# Fitting an antibody to the strands of NikR

A protein surface built from β-strands poses two chemical problems. Exposed backbone groups need hydrogen-bond partners in the proper geometry, while nonpolar side chains need a complementary shape to shield them from water. The site considered here, on the nickel-binding C-terminal domain of the bacterial transcription factor NikR, consisted mostly of strands and mixed aliphatic residues with aromatic and charged ones.

Target sequence: MSKRVGFVGIIIEDRKKAAHAVNEILSEHAEIIVARVGLPYRERGCSVITLIVDATTDELGALTGRLGALDGVTVKSGLTKQSPS

The binder was an antibody Fv with a heavy chain (HC) and a light chain (LC).

Starting design: VH: QVQLVESGGGVVRPGRSLRLSCAASGFTFSSYDMNWVRQAPGKGLEWVAYISKSSSPIYYRDSVKGRFTISRDDSKNTLYLQMNSLRTEDTAVYYCARGPEFYVRGKDFVVILDVWGLGTTVTVSS VL: DIVMTQSPLSLSVTPGEPASISCRSSQSLLYYRILNLLDWYLQKPGHSPQLLIYLASNRYSGVPDRFSGSGSGTEYTLKISRVEAEDVGVYYCMQSYQVPATFGQGTKLEIK

This is the structural model for those sequences.
């Protein structure tokens, strides 16, 4: 399957202390991560990580599935439509 | 509360030295790349120097290379700028500035400046 | 060095009206097909600069949604849908595609 550019939004509830586990998972999937930005959202008691990925649907699913299994972590993702090039 | 506070500015004659400090609080200093940006009176912003969270790499604008040294002490949450052989064109307000935690594959230099200090004024005049 | 050229260098806007500021780079700032390494800052009178938009189009935390950024490659635009009095100041674009990072010359926004 061909790779496509996509986004992953990761919301980590501060009180669940899942940030270390999230970072470990991201390092294991570094090959598909083009960029990441981590920002606190202190008004809501959470942290937000935004990823730009270049991945197949299987690769994205493996990453988001592992992240979503963590307590206190919410994941939203999407891939762009497949380009001819 | 995330905060950056510069100090060490002053009035000096050309050829002299100054050391600027930037005290960081409210975040894990050792996790962030740091920068110095300056603004001459009535002028725009000018990037001066960059130091990565691991203290390498370090980058400078050409006009200060060899004269200025950026450094950091993570145990003291402090960024420094040693300014030697000062010239009148170095007269400016100097800001220290932090980027968010940010990674781009294949680049060791990305500057996004999300937190800025209040600035410290350096005046170089005869 | 990458030269960043802003236009206009100043503008005067009636409150509630839109404003638009352009930034052109002397070479493409597009990296890895989709990353535009261009940010926007506002310096309010008497204050330090503050980040508004990063990577061309992403609003920084706490920035009102009336601010938006767009563009790719060598041409970028900052738009304010309805200017408010608190938006007065000097707007700068900045690239970090390569060393040295460089700013545009600034656009002064005033209320008329």
């Amino acid at each position: 399957m061909s790779k496509r550019v996509g986004f992953v939004g990761i919301i980590i509830e501060d009180r669940k202390k899942a940030a270390h586990a999230v970072n470990e998972i991201l390092s294991e999937h570094a090959e598909i991560i083009v960029a990441r930005v981590g920002l606190p959202y202190r008004e809501r008691g959470c942290s937000v990580i935004t990823l730009i990925v270049d991945a197949t649907t299987d690769e994205l699913g493996a990453l988001t599935g592992r992240l979503g299994a963590l307590d206190g972590v919410t994941v939203k993702s999407g891939l762009t439509k497949q380009s001819p090039s | 509360q995330v905060q950056l506070v510069e100090s060490g500015g002053g009035v000096v004659r050309p050829g002299r030295s100054l050391r600027l400090s930037c005290a960081a609080s409210g975040f894990t200093f050792s996790s962030y790349d740091m920068n110095w940006v300056r603004q001459a009176p009535g002028k725009g912003l000018e990037w001066v120097a960059y130091i990565s969270k691991s203290s390498s790499p370090i980058y400078y604008r050409d006009s200060v290379k060899g004269r200025f040294t950026i450094s950091r002490d993570d145990s003291k949450n402090t960024l420094y700028l040693q300014m030697n052989s000062l010239r009148t064109e170095d007269t400016a307000v100097y800001y220290c500035a932090r980027g968010p935690e940010f990674y781009v594959r294949g680049k060791d230099f990305v500057v996004i400046l999300d937190v800025w200090g209040l600035g410290t004024t350096v005046t170089v005049s005869s | 060095d990458i030269v960043m050229t802003q236009s206009p260098l100043s503008l005067s806007v009636t409150p509630g009206e839109p404003a638009s500021i352009s930034c052109r780079s002397s070479q493409s700032l597009l990296y890895y097909r989709i990353l535009n390494l261009l940010d926007w800052y506002l310096q309010k009178p008497g204050h330090s600069p503050q980040l508004l938009i990063y990577l061309a189009s992403n609003r920084y935390s706490g920035v009102p949604d009336r601010f938006s950024g767009s563009g790719s490659g060598t041409e970028y635009t900052l738009k304010i849908s309805r200017v408010e009095a608190e938006d007065v100041g000097v707007y700068y674009c900045m690239q970090s595609y390569q060393v040295p990072a460089t700013f545009g010359q600034g656009t002064k926004l005033e209320i008329k």

All structures and outcomes here came from computed predictions of the interface, and no affinity was measured. Residues are numbered sequentially along each chain, without an antibody numbering scheme. Each step edited the best design so far, called the working design, and was compared with it.

## Step 1. HC E101W + Y103F

These edits, in CDR-H3, replaced an acid with a large aromatic ring and removed a tyrosine hydroxyl. The starting design could not be placed reliably on the target, so neither old residue had known contacts. Carrying HC E101W + Y103F, the binder was predicted to bind worse than the working design.

The variant also lacked a dependable pose, leaving no contacts to explain the decline. Both edits were dropped.

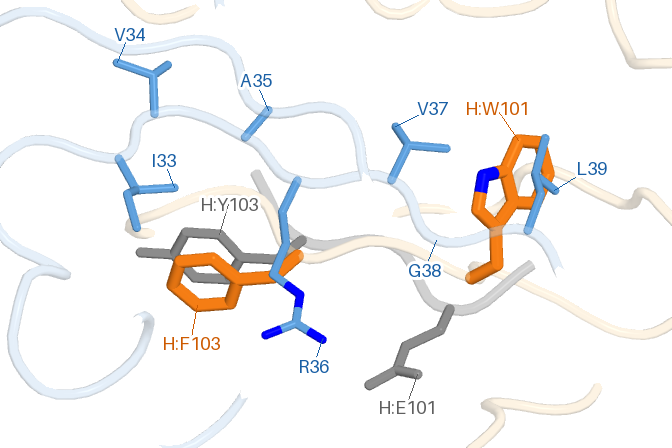
HC E101W + Y103F with target residues I33 through L39, showing old side chains in gray, new ones in orange and the target in blue. Throughout, dashed lines are the polar contacts of just the one model drawn; the text follows the consensus of the predictions, so the two can differ.

## Step 2. HC I112L + LC Y54F

One edit moved a side-chain branch in CDR-H3, and the other removed a hydroxyl from the LC framework. The old residues had no assignable contacts. For predicted binding to the target, the pair was beneficial.

A credible pose emerged, with LC F54 resting against target V37 and T50 and HC L112 grazing V37. Phenylalanine may have suited this largely nonpolar patch because it had no hydroxyl to desolvate, although the gain could not be assigned to either edit alone. Both were carried forward.

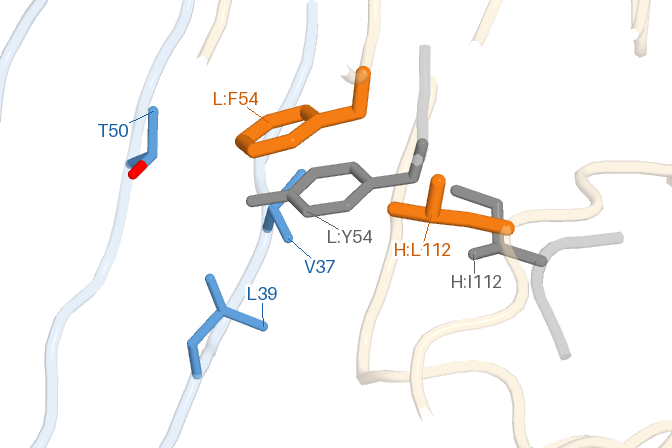
HC I112L + LC Y54F with target V37, L39 and T50.

## Step 3. HC P100Y + L112F

Aromatic rings replaced two CDR-H3 residues: HC P100, which lay against target L39, and HC L112, which brushed target V37. The edits greatly weakened predicted binding.

The binder no longer had a reliable placement. The rings may have crowded the base of the loop, or losing proline may have loosened its conformation. Neither edit was kept.

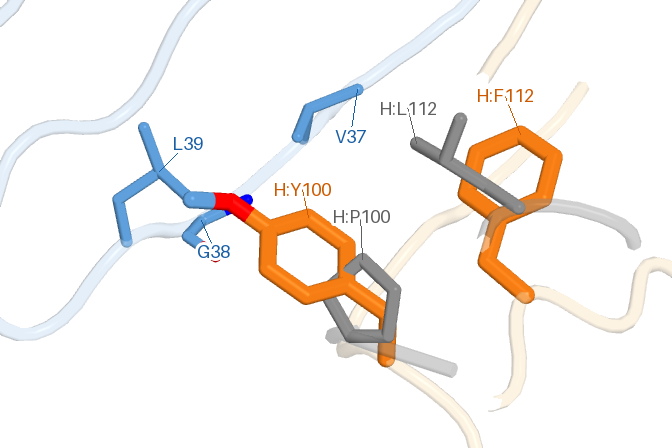
HC P100Y + L112F with target V37, G38 and L39.

## Step 4. LC S61F

Phenylalanine replaced a CDR-L2 serine that made only glancing contact with target L39. Carrying LC S61F, the binder was expected to bind about as well as the working design.

The ring reached target L39, P40, Y41 and V48, so the contacts alone did not explain the absence of a gain. Covering more surface need not make a better interface, and serine was retained.

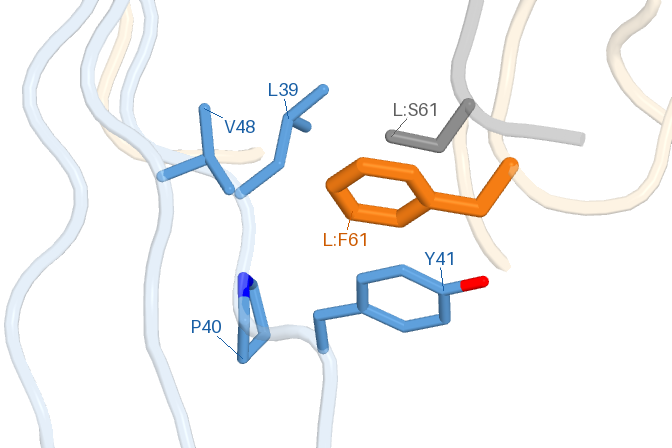
LC S61F with target L39, P40, Y41 and V48.

## Step 5. HC F102M + R105F

In CDR-H3, HC F102 had rested on target V37. HC R105 had hydrogen-bonded to the backbone of target E31 and I33, while its own backbone paired with that of target V34. For modelled binding, HC F102M + R105F was very harmful.

No dependable pose remained. A phenyl ring cannot donate hydrogen bonds as arginine does, which offered one likely cause, but losing the ring at HC 102 could also have mattered. The pair was discarded.

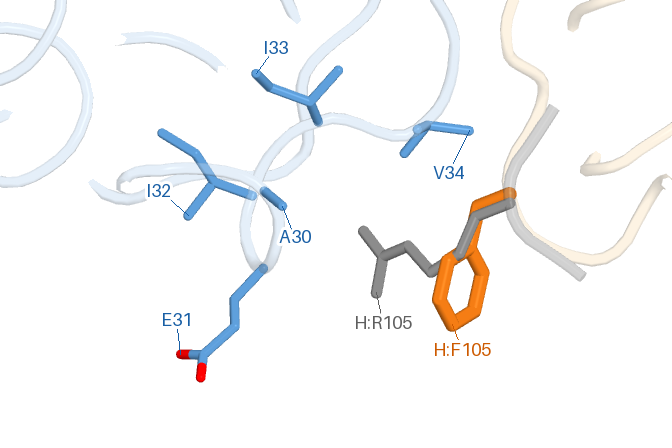
HC R105F with target residues A30 through V34.

## Step 6. HC Y103M + LC Y32E

Two tyrosines were exchanged. HC Y103 in CDR-H3 had lain against target R36 and paired with its backbone, and LC Y32 in CDR-L1 had contacted target V34. The edits had essentially no effect on predicted binding.

HC M103 preserved both interactions with target R36, whereas LC E32 found no stable partner. This suggested that neither ring was essential here, in keeping with the ability of most residues to supply the same backbone hydrogen bond. The working design kept both tyrosines.

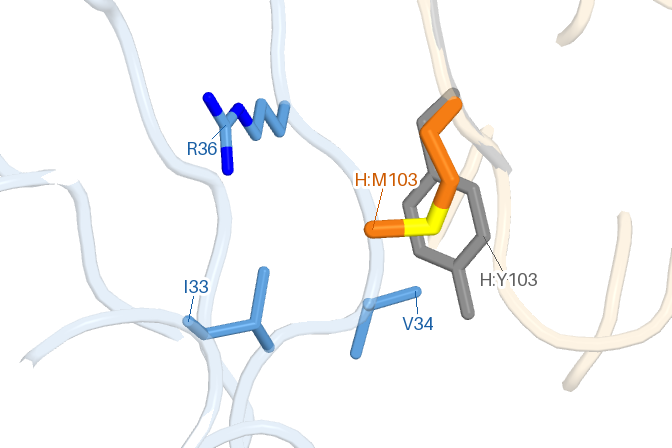
HC Y103M with target I33, V34 and R36.

## Step 7. HC E101L

Leucine replaced the CDR-H3 glutamate whose backbone was hydrogen-bonded to that of target G38. Carrying HC E101L, the binder was computed to bind worse than the working design.

The backbone bond survived, and LC I34 even gained contact with target I52, so these contacts did not account for the loss. Together with step 1, the result hinted that a charged or polar side chain was preferable at HC 101. Glutamate stayed.

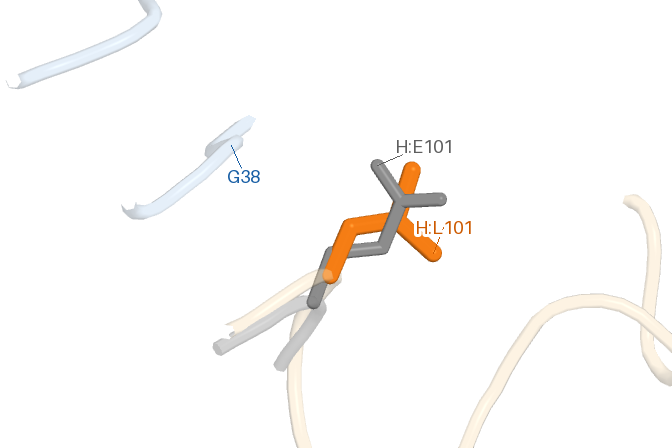
HC E101L with target G38.

## Step 8. LC Y32K + I34R

These edits put two positive charges into CDR-L1, where LC Y32 had touched target V34 and LC I34 had fitted against target V5, V34 and D54. For predicted binding, the combination was severely harmful.

The complex could no longer be modelled with confidence. Although target D54 offered a possible charge partner, placing charged groups against two valines probably cost more than it returned. Both edits were rejected.

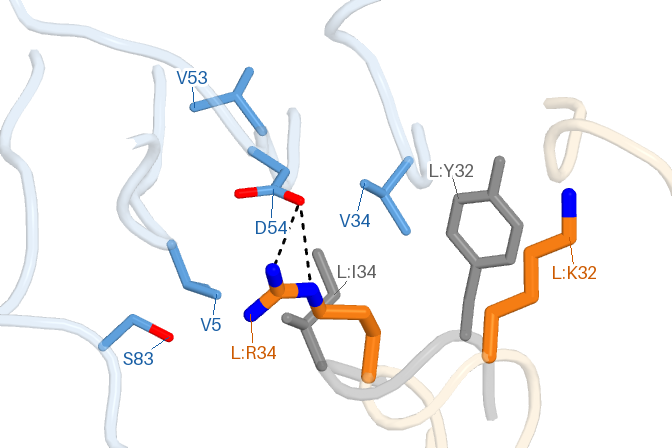
LC Y32K + I34R with target V5, V34, V53, D54 and S83.

## Step 9. LC I34W

The same isoleucine, lying against target V5, V34 and D54, was changed alone to tryptophan. LC I34W weakened predicted binding.

The variant had no trustworthy pose. Because tryptophan is largely nonpolar, its rigid bulk seemed a likelier problem than its polarity. The edit was not kept.

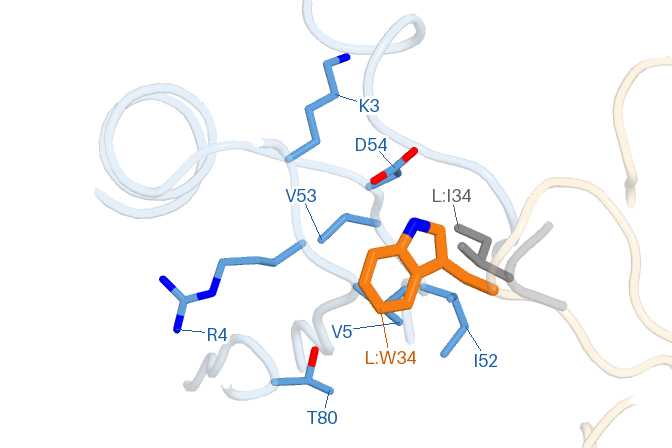
LC I34W laid onto the earlier design's pose, with target K3, R4, V5, I52, V53, D54 and T80.

## Step 10. HC Y32R

Arginine replaced a CDR-H1 tyrosine that only skimmed target P40. Carrying HC Y32R, the binder was predicted to bind far worse than the working design.

Its placement became uncertain, a larger effect than so faint a contact could explain. The tyrosine may have supported the neighboring loops, or the added charge may have been poorly tolerated. Tyrosine was retained.

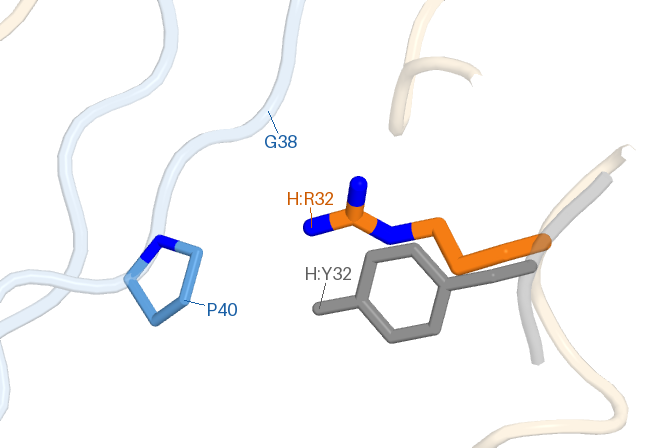
HC Y32R laid onto the earlier design's pose, with target G38 and P40.

## Step 11. HC R105K + LC N58Y

HC R105 had bonded to the target backbone at E31, I33 and V34, while LC N58 in CDR-L2 had scarcely reached target F7 and I52. For computed binding, HC R105K + LC N58Y was beneficial.

Lysine kept the bonds to target E31 and V34, lost the one to I33 and settled against V34. The new tyrosine made fuller contact with target F7 and I52. Better nonpolar coverage with a preserved hydrogen-bond donor plausibly explained the gain, though neither edit was tested alone. Both entered the working design.

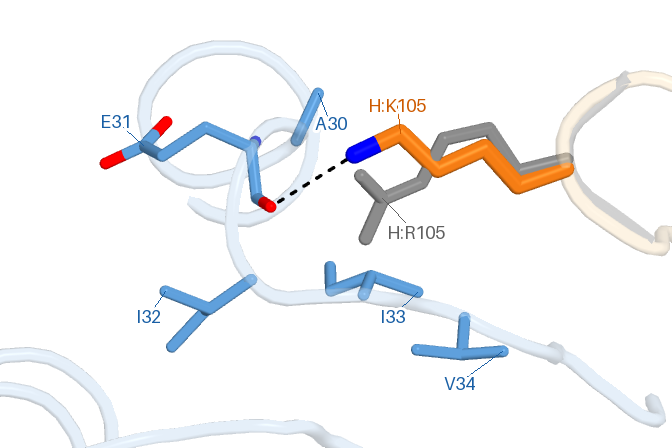
HC R105K with target residues A30 through V34.

## Step 12. LC L35V

This edit shortened a CDR-L1 leucine that sat against target V34, A35 and I52. LC L35V improved predicted binding.

Valine retained contact with target A35 and I52, and elsewhere LC F54 picked up contact with target T50, as seen in step 2. The smaller side chain may have let the light chain sit more snugly on the strands. The edit was carried forward.

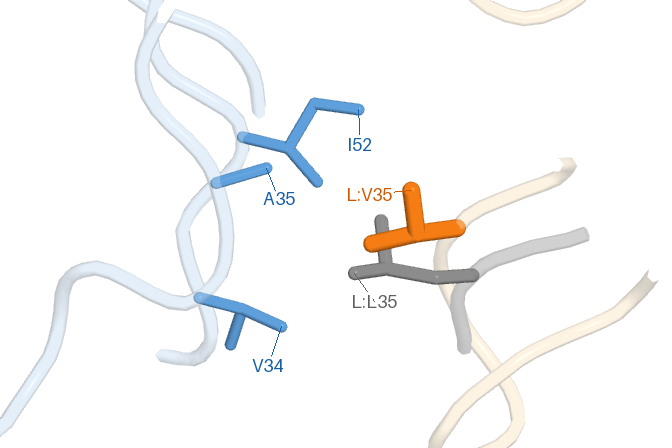
LC L35V with target V34, A35 and I52.

## Step 13. LC F54V

Valine replaced the framework phenylalanine that now spanned target V37, L39 and T50. Carrying LC F54V, the binder was expected to bind much worse than the working design.

Valine made only marginal contact with target V37, and LC Y58 lost its contact with target T50. Nonpolar character alone was apparently insufficient, and the position seemed to need the reach of a ring. Phenylalanine stayed.

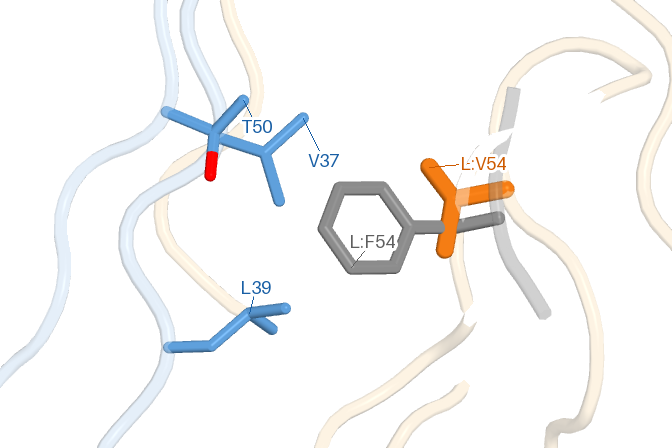
LC F54V with target V37, L39 and T50.

## Step 14. LC I34M

At this stage LC I34 touched target V5, V34 and I52, and the edit replaced it with unbranched methionine. For modelled binding to the target, LC I34M was beneficial.

Methionine lay against target V5, V34 and D54, while LC Y58 regained contact with target F7. A flexible, uncharged chain could probably follow this surface better than branched isoleucine or bulky tryptophan. The edit was kept.

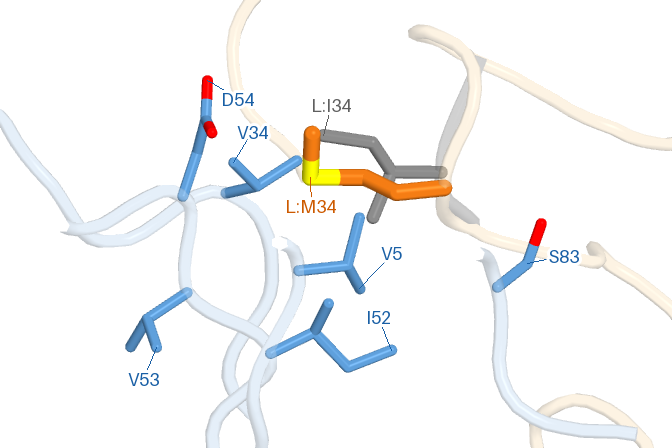
LC I34M with target V5, V34, I52, V53, D54 and S83.

## Step 15. LC M34I + V35I

Both CDR-L1 positions became isoleucine. In the working design, LC M34 contacted target V5, V34 and D54, and LC V35 contacted target V34, A35 and I52. The edits weakened predicted binding.

LC I34 no longer reached target D54, and LC I35 lost target I52. Reversing step 14 might have been enough to cause the decline, so the effect of isoleucine at LC 35 remained unresolved. Neither edit was adopted.

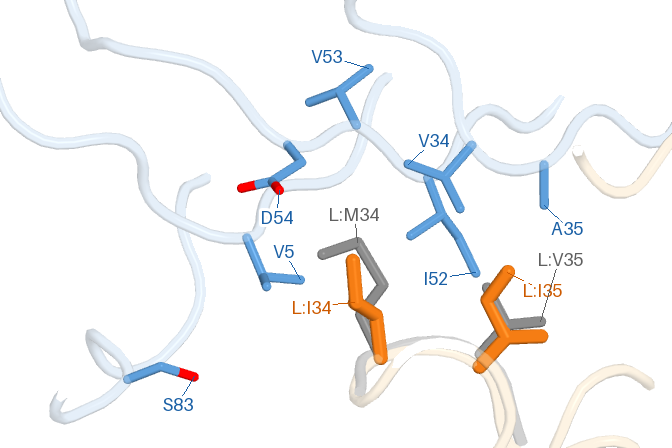
LC M34I + V35I with target V5, V34, A35, I52, V53, D54 and S83.

## Step 16. HC K105N + LC R33K

HC K105 had bonded to the backbone of target E31 and V34 and leaned on V34, whereas LC R33 in CDR-L1 had no persistent target contact. Carrying HC K105N + LC R33K, the binder was predicted to bind far worse than the working design.

Asparagine kept the interactions with target V34 but lost the bond to E31, and HC Y103 no longer lay against target R36. LC K33 found no lasting partner. Asparagine was probably too short, although a contribution from the LC edit could not be excluded. Both were dropped.

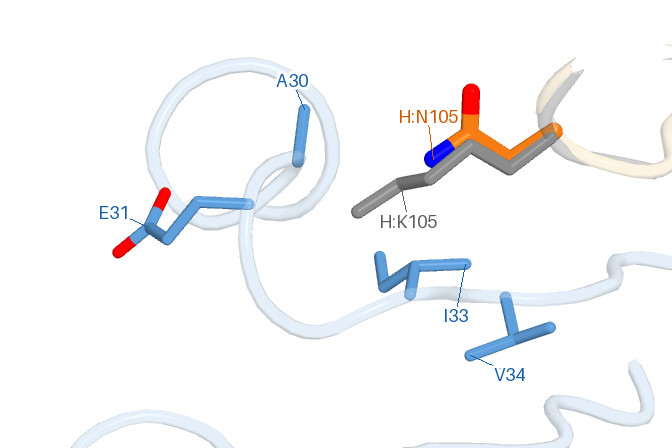
HC K105N with target A30, E31, I33 and V34.

## The resulting design

The best design carried HC R105K + I112L and LC I34M + L35V + Y54F + N58Y. It had a confidently modelled interface and was predicted to bind far better than the start.

Final design: VH: QVQLVESGGGVVRPGRSLRLSCAASGFTFSSYDMNWVRQAPGKGLEWVAYISKSSSPIYYRDSVKGRFTISRDDSKNTLYLQMNSLRTEDTAVYYCARGPEFYVKGKDFVVLLDVWGLGTTVTVSS VL: DIVMTQSPLSLSVTPGEPASISCRSSQSLLYYRMVNLLDWYLQKPGHSPQLLIFLASYRYSGVPDRFSGSGSGTEYTLKISRVEAEDVGVYYCMQSYQVPATFGQGTKLEIK

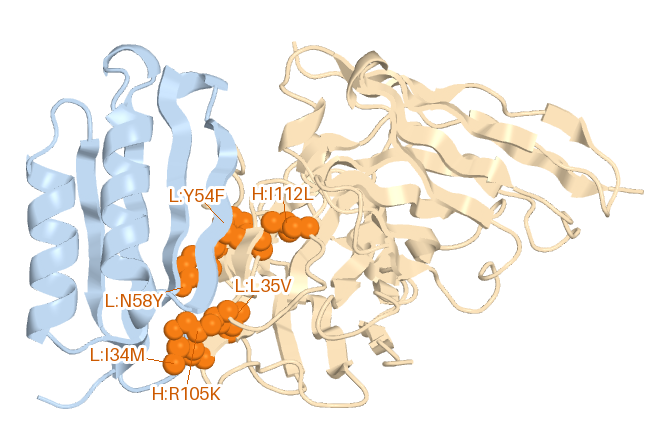
The whole final complex, with the target in pale blue, the binder in pale orange and side chains that differ from the start as orange spheres.

## What this target wants from a binder

The predictions favored a CDR-H3 that paired with a target strand, backbone to backbone, through HC E101, Y103 and K105 opposite target G38, R36 and V34. They favored glutamate at HC 101, which formed a salt bridge with target R36 in the final model, and a long, positively charged donor at HC 105 that reached the backbone of target E31. HC P100 and F102 covered target L39 and V37, though neither was varied alone.

In the light chain, the predictions favored carefully sized packing groups: phenylalanine at LC 54 over target V37, L39 and T50, flexible methionine at LC 34 and compact valine at LC 35. LC Y58, introduced as part of a pair, covered target F7, T50 and I52.

They disfavored shrinking LC 54 to valine, tryptophan at LC 34, paired new positive charges in CDR-L1, arginine at HC 32, nonpolar replacements at HC 101, and rings at both HC 100 and 112. Extra contact from LC 61 brought no predicted benefit. Overall, the favored binder satisfied the strand's backbone and fitted the nonpolar surface beside it without crowding it.